# Designing a minibinder for a hydrogenase maturation protease

The target is a hydrogenase maturation protease from Thermofilaceae, and the sequence used may cover just one domain. Its binding site comprises an exposed β-strand, a neighboring helix and the largely hydrophobic surface between them.

Target sequence: MVFVGIGNPLSGDDGVGFYVARKLIKKGFGEYVVVAGPNPELHIRKIKEKKPDVLILIDAVDMGLKPGCILVAPVPGSEFKPVPISTHSIPLAILVDMLQVKTYLIGIQVEKIEFGAEMSRSVREAGDTITEIITSMLSDRDVA

Starting 74-residue minibinder: MKSKEEFEKLKKELQEEADEFNKKNPGAEIKVKVFRSGDNVVLIIELDKDDGDPSKAKKAIVKMLKIFLKYIIR

This is the structural model for those sequences.
Amino acid sequence: MVFVGIGNPLSGDDGVGFYVARKLIKKGFGEYVVVAGPNPELHIRKIKEKKPDVLILIDAVDMGLKPGCILVAPVPGSEFKPVPISTHSIPLAILVDMLQVKTYLIGIQVEKIEFGAEMSRSVREAGDTITEIITSMLSDRDVA
Amino acid sequence: MKSKEEFEKLKKELQEEADEFNKKNPGAEIKVKVFRSGDNVVLIIELDKDDGDPSKAKKAIVKMLKIFLKYIIR
Repeated sequence: MVFVGIGNPLSGDDGVGFYVARKLIKKGFGEYVVVAGPNPELHIRKIKEKKPDVLILIDAVDMGLKPGCILVAPVPGSEFKPVPISTHSIPLAILVDMLQVKTYLIGIQVEKIEFGAEMSRSVREAGDTITEIITSMLSDRDVA
Repeated sequence: MKSKEEFEKLKKELQEEADEFNKKNPGAEIKVKVFRSGDNVVLIIELDKDDGDPSKAKKAIVKMLKIFLKYIIR
């Protein structure tokens, strides 16, 4: 299982995937994590080298819901809504097609994507919640 | 690979966790949506009301996400 943090840390809530991935590394789980940032296609070799049986993407989304709402969905879902909002250079479905690994998205509903902005409180709290769950799963390695 | 019966159990378990939290915490409301389209299973969790203390909802959301992630990983 490999976790990929996607998004631009310089663009407010779009940085939540990056934020979670960085926290997981700081907690000592770096062997399970790729910090892809805004250009996940540049990290395909690093992801493949970890030989994931399952890939978990962590990214900002806009579902038109209350900020901090959490989505978990397969990628690609052919009629999947919501559409991820990020500054990354390719659609997530294209990334997943290149990797050929069972992939899920953990999406966090944004409040605001703005260059130079800080991450909103609701999005940061959702990111901290996701970090806690992943930490628990990885600490119980015979469960995961 | 998962059966319709296994999906309905998941949906019921997640809804029960949300209902239990909402009953104990009237100042906050967790809404959960779980749906299936072919082999695709989707979860959406919303915290619809704010009682000013997000830590009360966090434990419930953590439990619900663990239930769902365990289901999809198998």

The binder's second strand pairs with the target's strand at Ile70 and Val72, while its second helix lies along the target's Glu125 to Met137. All structures and binding effects here are computed, not measured. Each mutant is built on the current lead, initially the starting design, and compared with it.

## The binder's strand and nearby contacts

What does E46Y/P54I do at the binder's strand and helix?

Prediction: The pair is expected to reduce affinity. Binder Glu46 packs against the target's Leu65 and Cys69, whereas tyrosine retains only Cys69. Ile54 hardly reaches target Glu125, on which proline rests. New packing elsewhere, against the target's Ile70 and Ile56, apparently fails to compensate, and either swap could be responsible.

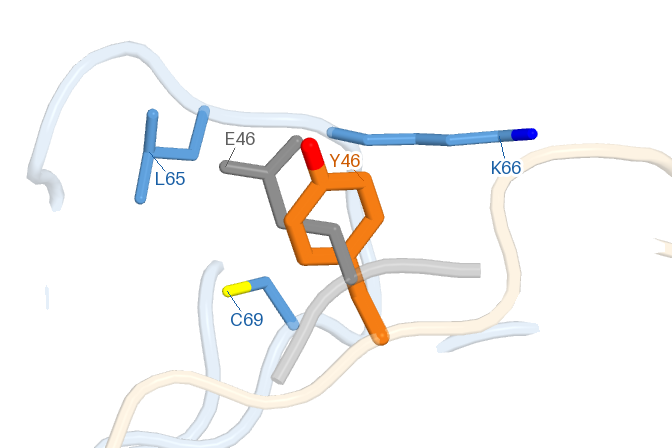
E46Y beside target Leu65, Lys66 and Cys69, with the old side chain gray, the new one orange and target residues blue. Each close-up shows one of several predicted models, with close polar atoms joined by dashes; the text follows the consensus of the predictions, so the two can differ.

How does E46L fare on its own?

Prediction: It scores far below the current lead. Leucine might seem a natural partner for the target's Leu65 and Cys69, but the model cannot place this mutant reliably. Glutamate's charge or unbranched stem may matter, though there are no dependable contacts to confirm this.

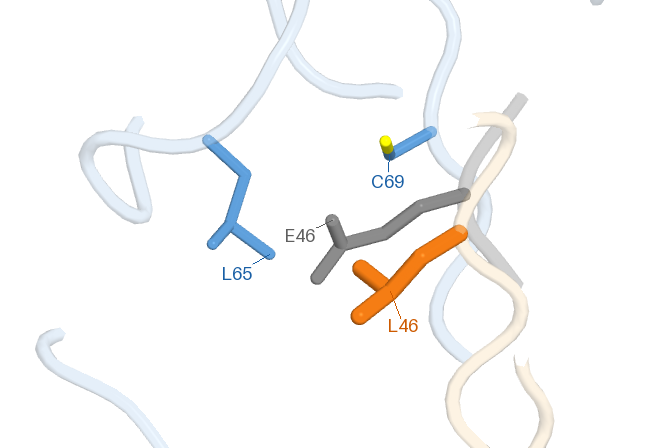
E46L near target Leu65 and Cys69.

What follows from E46R/V62L?

Prediction: Much weaker binding is predicted, with an uncertain binding mode. One swap reverses the charge at binder position 46. The other enlarges Val62, which sits against the target's Glu132 and Ile133. Repulsion and crowding are both plausible, but neither can be singled out.

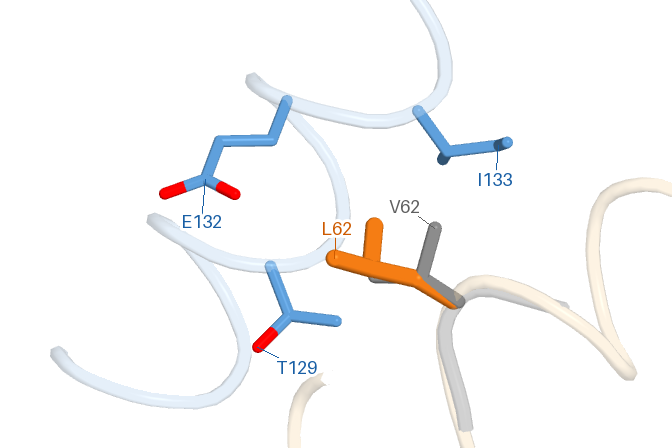
V62L near target Thr129, Glu132 and Ile133.

Does lengthening an acidic side chain with D48E matter?

Prediction: Expected affinity is essentially unchanged, so Asp48 stays. The binder's aspartate only grazes target Lys66, while glutamate forms a salt bridge and a backbone hydrogen bond with it. Binder Ser37 also gains a hydrogen bond to target Glu79. Such polar contacts may add little because water competes for them.

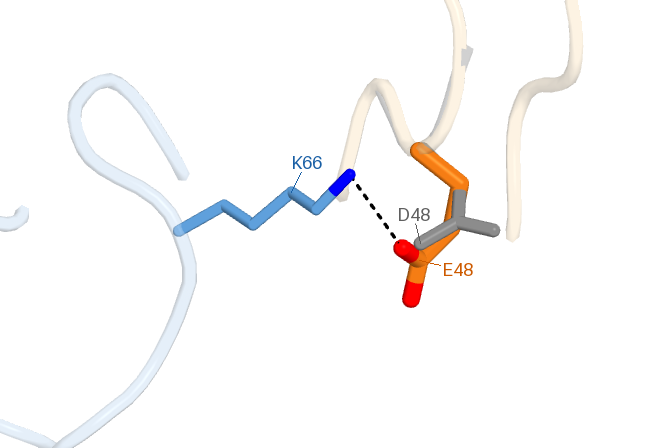
D48E beside target Lys66.

What about I44L, which moves a side-chain branch?

Prediction: The swap is computed to be neutral and is not kept. Binder Ile44 packs on target Leu71, and leucine also reaches the target's Met63 and Leu65. Either hydrophobic shape seems adequate here, despite the difference in reach.

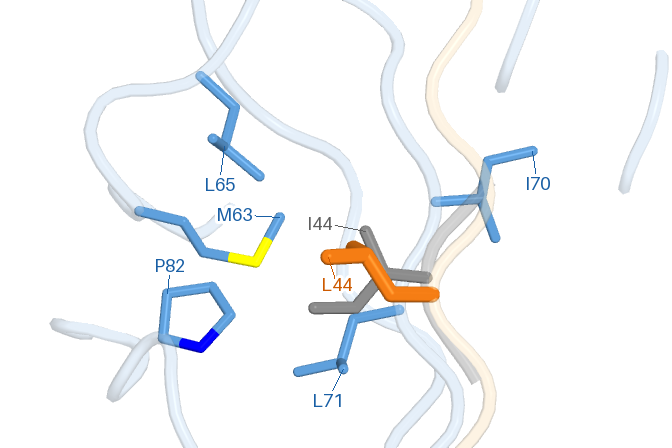
I44L among target Met63, Leu65, Ile70, Leu71 and Pro82.

## The binder's helix and the strand pairing

How does the helix respond to K58M/K66R?

Prediction: This mutant is predicted to bind more weakly. Binder Met58 packs along the target's Asp128, Thr129 and Glu132 but cannot form lysine's salt bridge to Glu132. Binder Arg66 keeps the hydrogen bond to target Ser136, adding packing on Ile133 and a salt bridge to Asp140. Losing a positive charge beside an acidic patch may outweigh those gains.

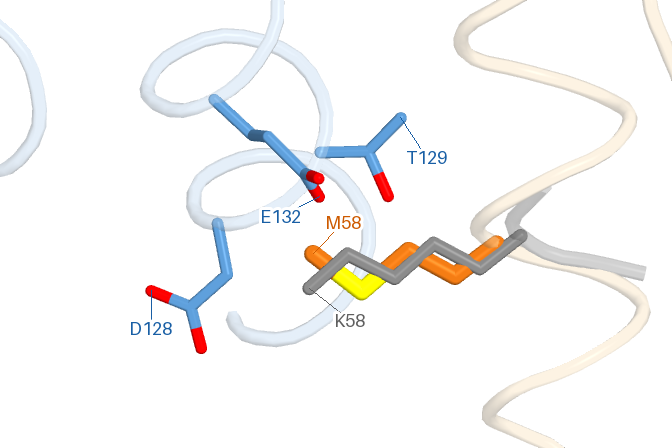
K58M facing target Asp128, Thr129 and Glu132.

What is the effect of I61F/I72T?

Prediction: It is computed to be strongly unfavorable. Binder Phe61 keeps isoleucine's contact with target Thr129 and adds Ile70. Thr72 still packs on target Tyr104 and adds a backbone hydrogen bond to it, alongside the one to Lys102. Binder Ile73 shifts from target Met1 to Val54 and Tyr104. These contacts do not explain the drop, although a bulky ring or a polar threonine could carry a hidden cost.

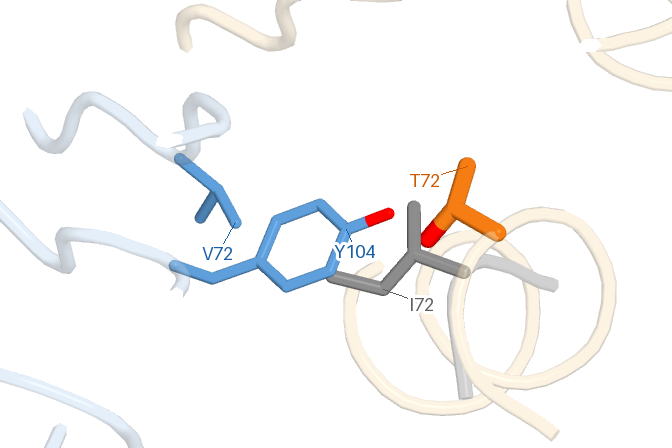
I72T near target Val72 and Tyr104.

What happens when L43R/K49E alters charges on the strand?

Prediction: Affinity is expected to fall sharply, and no trustworthy complex emerges. In the current lead, binder Leu43 both packs on target Val72 and pairs with it through the backbone, while Lys49 has no lasting target contact. Arginine in that hydrophobic spot is the likelier cause, but it is not tested alone.

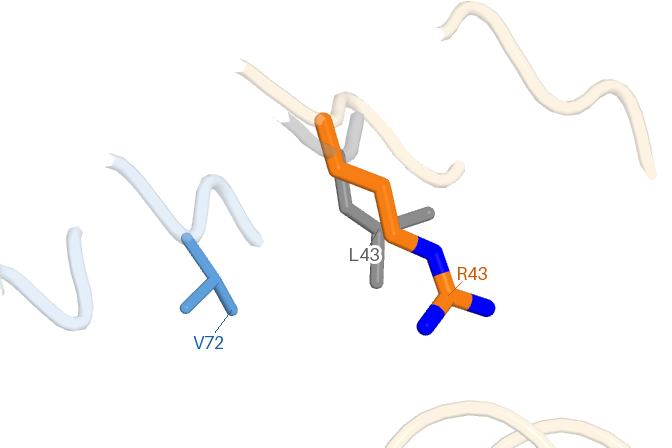
L43R beside target Val72.

Where does L43V/I61T, with its smaller side chains, stand?

Prediction: It scores far below the current lead, and its placement is doubtful. Valine offers less reach toward target Val72 than leucine, and threonine puts a smaller, polar group where binder Ile61 meets target Thr129. Both could loosen the packing.

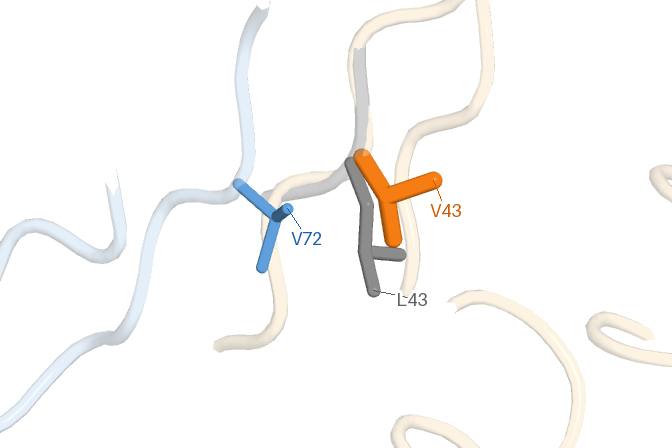
L43V beside target Val72.

What does trimming a side chain with K58A do?

Prediction: Weaker binding is predicted. Binder Lys58 lies against the target's Thr129 and Glu132 and forms a salt bridge with the latter, whereas alanine scarcely reaches Thr129. Binder Pro54 also loses contact with target Glu125. This single swap shows that the lysine side chain contributes in the model, probably through both length and charge.

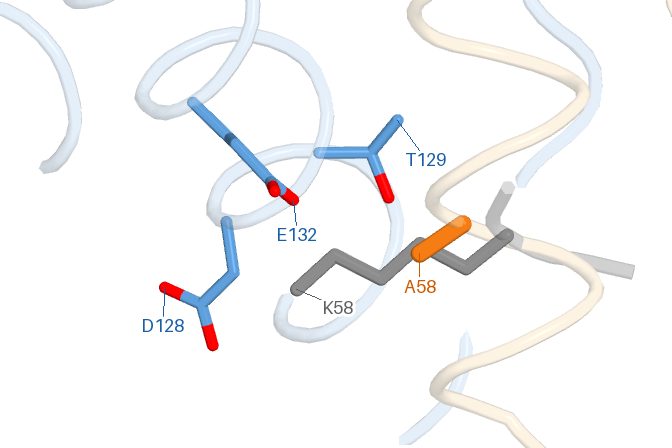
K58A facing target Asp128, Thr129 and Glu132.

How does V41L/L43R affect the strand?

Prediction: The combination is computed to be highly unfavorable, with no well-defined complex. Binder Val41 only brushes the target's Val72, Ala73 and Pro74, while Leu43 sits directly on Val72. Every mutant that replaces Leu43 does badly, which suggests that leucine matters, although each carries a second swap.

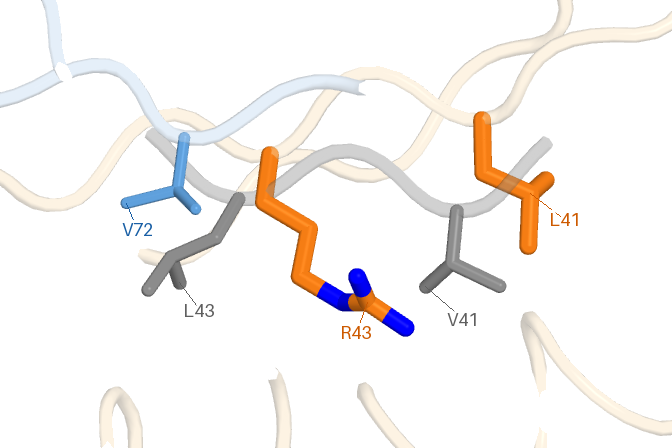
V41L/L43R near target Val72.

## Along the helix and at the interface edges

What comes of exchanging lysines for arginines in K58R/K66R?

Prediction: The pair is expected to enhance affinity, and this mutant becomes the current lead. Binder Arg66 again adds target Ile133 and Asp140 to its Ser136 contact. Arg58 packs on target Thr129 but shows no salt bridge in this structure, so its contacts alone do not explain the result. Still, this mutant differs from K58M/K66R only at position 58, so the model prefers arginine to methionine there, perhaps for its charge.

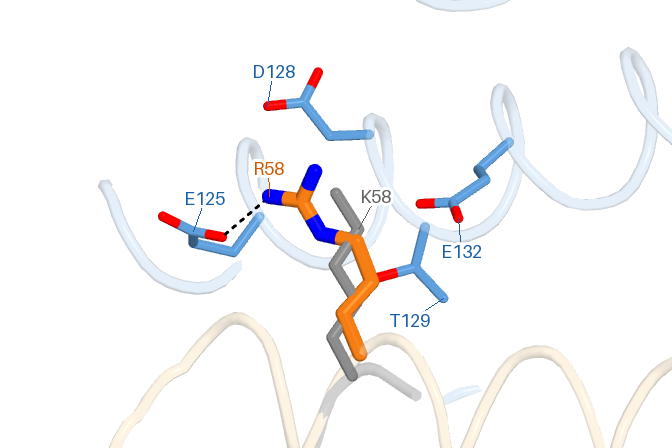
K58R facing target Glu125, Asp128, Thr129 and Glu132.

With those arginines in place, what does E46A/I72V do?

Prediction: It is predicted to bind more weakly than the current lead. Binder Glu46 now packs on the target's Lys66 and Cys69, and alanine keeps only Cys69. Binder Asp48 also loses a salt bridge to that lysine, and Val42 leaves target Phe80. Valine at binder position 72 preserves the packing and backbone hydrogen bond with target Tyr104, so suspicion falls mainly on the alanine.

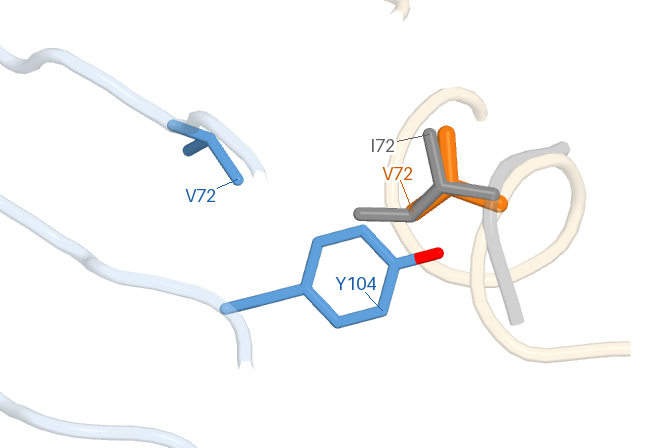
I72V near target Val72 and Tyr104.

Does I73L, near the end of the helix, make a difference?

Prediction: The swap is computed to be favorable and joins the current lead. Binder Ile73 touches only target Met1, while leucine also reaches Val54 and Tyr104. With its branch farther from the backbone, leucine probably fits this hydrophobic patch better, and it generally suits helices too.

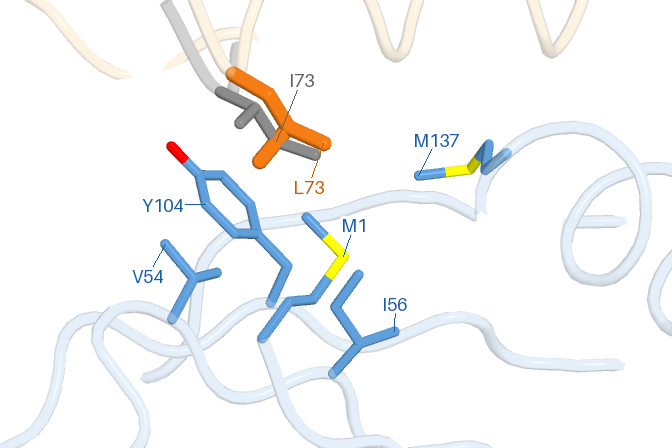
I73L among target Met1, Val54, Ile56, Tyr104 and Met137.

What results from the larger side chains of I61R/L69F?

Prediction: Tighter binding is predicted, and both swaps are carried forward. Binder Arg61 trades isoleucine's contact with target Thr129 for packing on Ile70 and a hydrogen bond to the Gly68 backbone. Phe69 keeps leucine's contact with target Met137 and extends to Val72 and Ile106. A polar anchor and fuller hydrophobic packing could each help, but their shares are unknown.

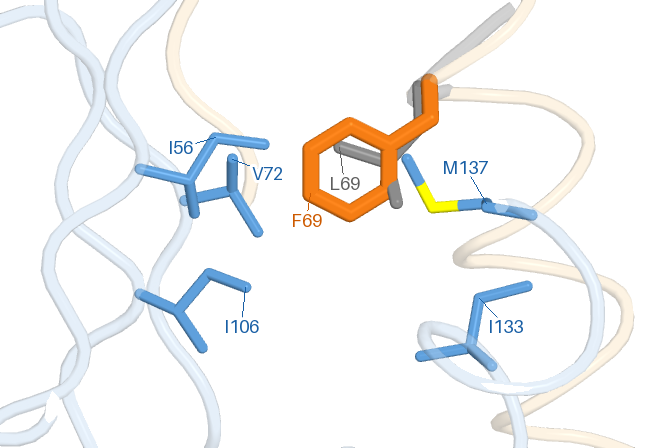
L69F among target Ile56, Val72, Ile106, Ile133 and Met137.

How does N40L/I72V compare?

Prediction: It scores level with the current lead and is not adopted. Binder Leu40 rests on target Pro74 just as asparagine does. Val72 in the binder keeps its packing on target Tyr104 and adds a backbone hydrogen bond, while binder Phe35 loses target Phe80. Valine thus seems tolerated, supporting the inference that alanine is the costly part of E46A/I72V.

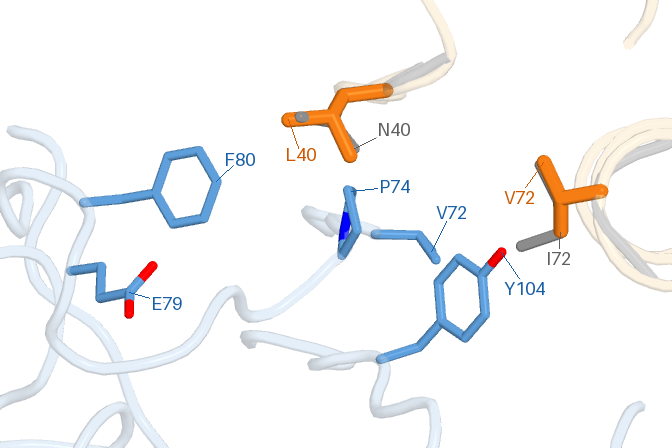
N40L/I72V with target Val72, Pro74, Glu79, Phe80 and Tyr104.

What is the outcome of R58K/L65F?

Prediction: The pair is expected to reduce affinity and is set aside. In the current lead, binder Arg58 forms salt bridges with the target's Glu125, Asp128 and Glu132, of which lysine retains only the Glu132 bridge. Binder Phe65 adds target Val72 to leucine's contacts with Ile70 and Ile133, but binder Val62 loses Thr129 and Arg66 leaves Ile133. Reduced charge pairing, crowding by the ring, or both may be responsible.

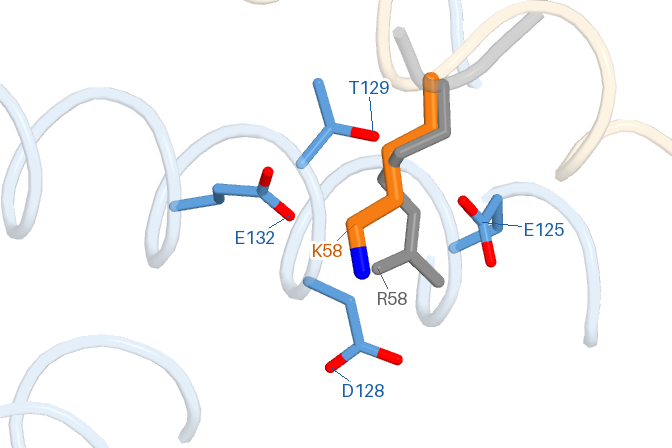
R58K facing target Glu125, Asp128, Thr129 and Glu132.

## The whole interface

The best design overall carries K58R/I61R/K66R/L69F/I73L. It is predicted to bind far more tightly than the starting design, and its interface is modelled with confidence.

Final sequence: MKSKEEFEKLKKELQEEADEFNKKNPGAEIKVKVFRSGDNVVLIIELDKDDGDPSKARKARVKMLRIFFKYILR

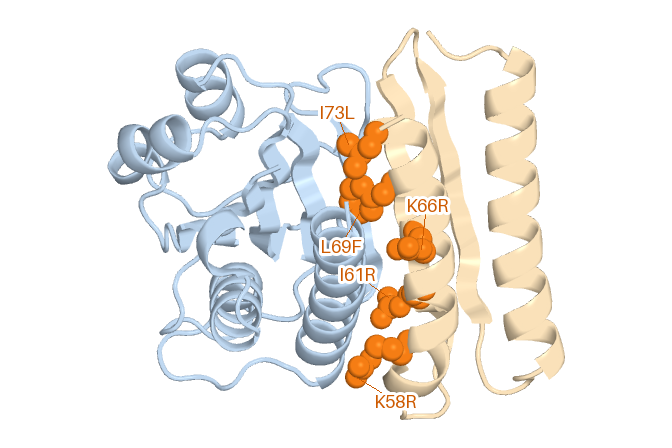
The final complex, with the target pale blue, the binder pale orange and side chains that differ from the start as orange spheres.

The predictions favor a binder strand whose positions 43 and 45 pair with the target's Val72 and Ile70. They support leucine at 43 and glutamate at 46, with either isoleucine or leucine at 44.

On the binder's helix, they favor a long, positive side chain at 58, with arginine reaching the target's acidic patch. Arg66 beside target Ser136 and Arg61 at the Gly68 backbone belong to favorable pairs of swaps. Hydrophobic residues cover the remaining surface: binder Val62 and Leu65 on target Ile133, Phe69 on Val72, Ile106 and Met137, isoleucine or valine at 72 on Tyr104, and Leu73 on Val54. Of the retained swaps, only I73L has a predicted benefit on its own.

The predictions argue against replacing binder Leu43 or Glu46, or removing the charge at 58. Phenylalanine at 61 or 65, leucine at 62 and threonine at 61 or 72 also warrant caution, though each appears only alongside another swap. Extra contacts at binder positions 44 and 48 bring no computed gain.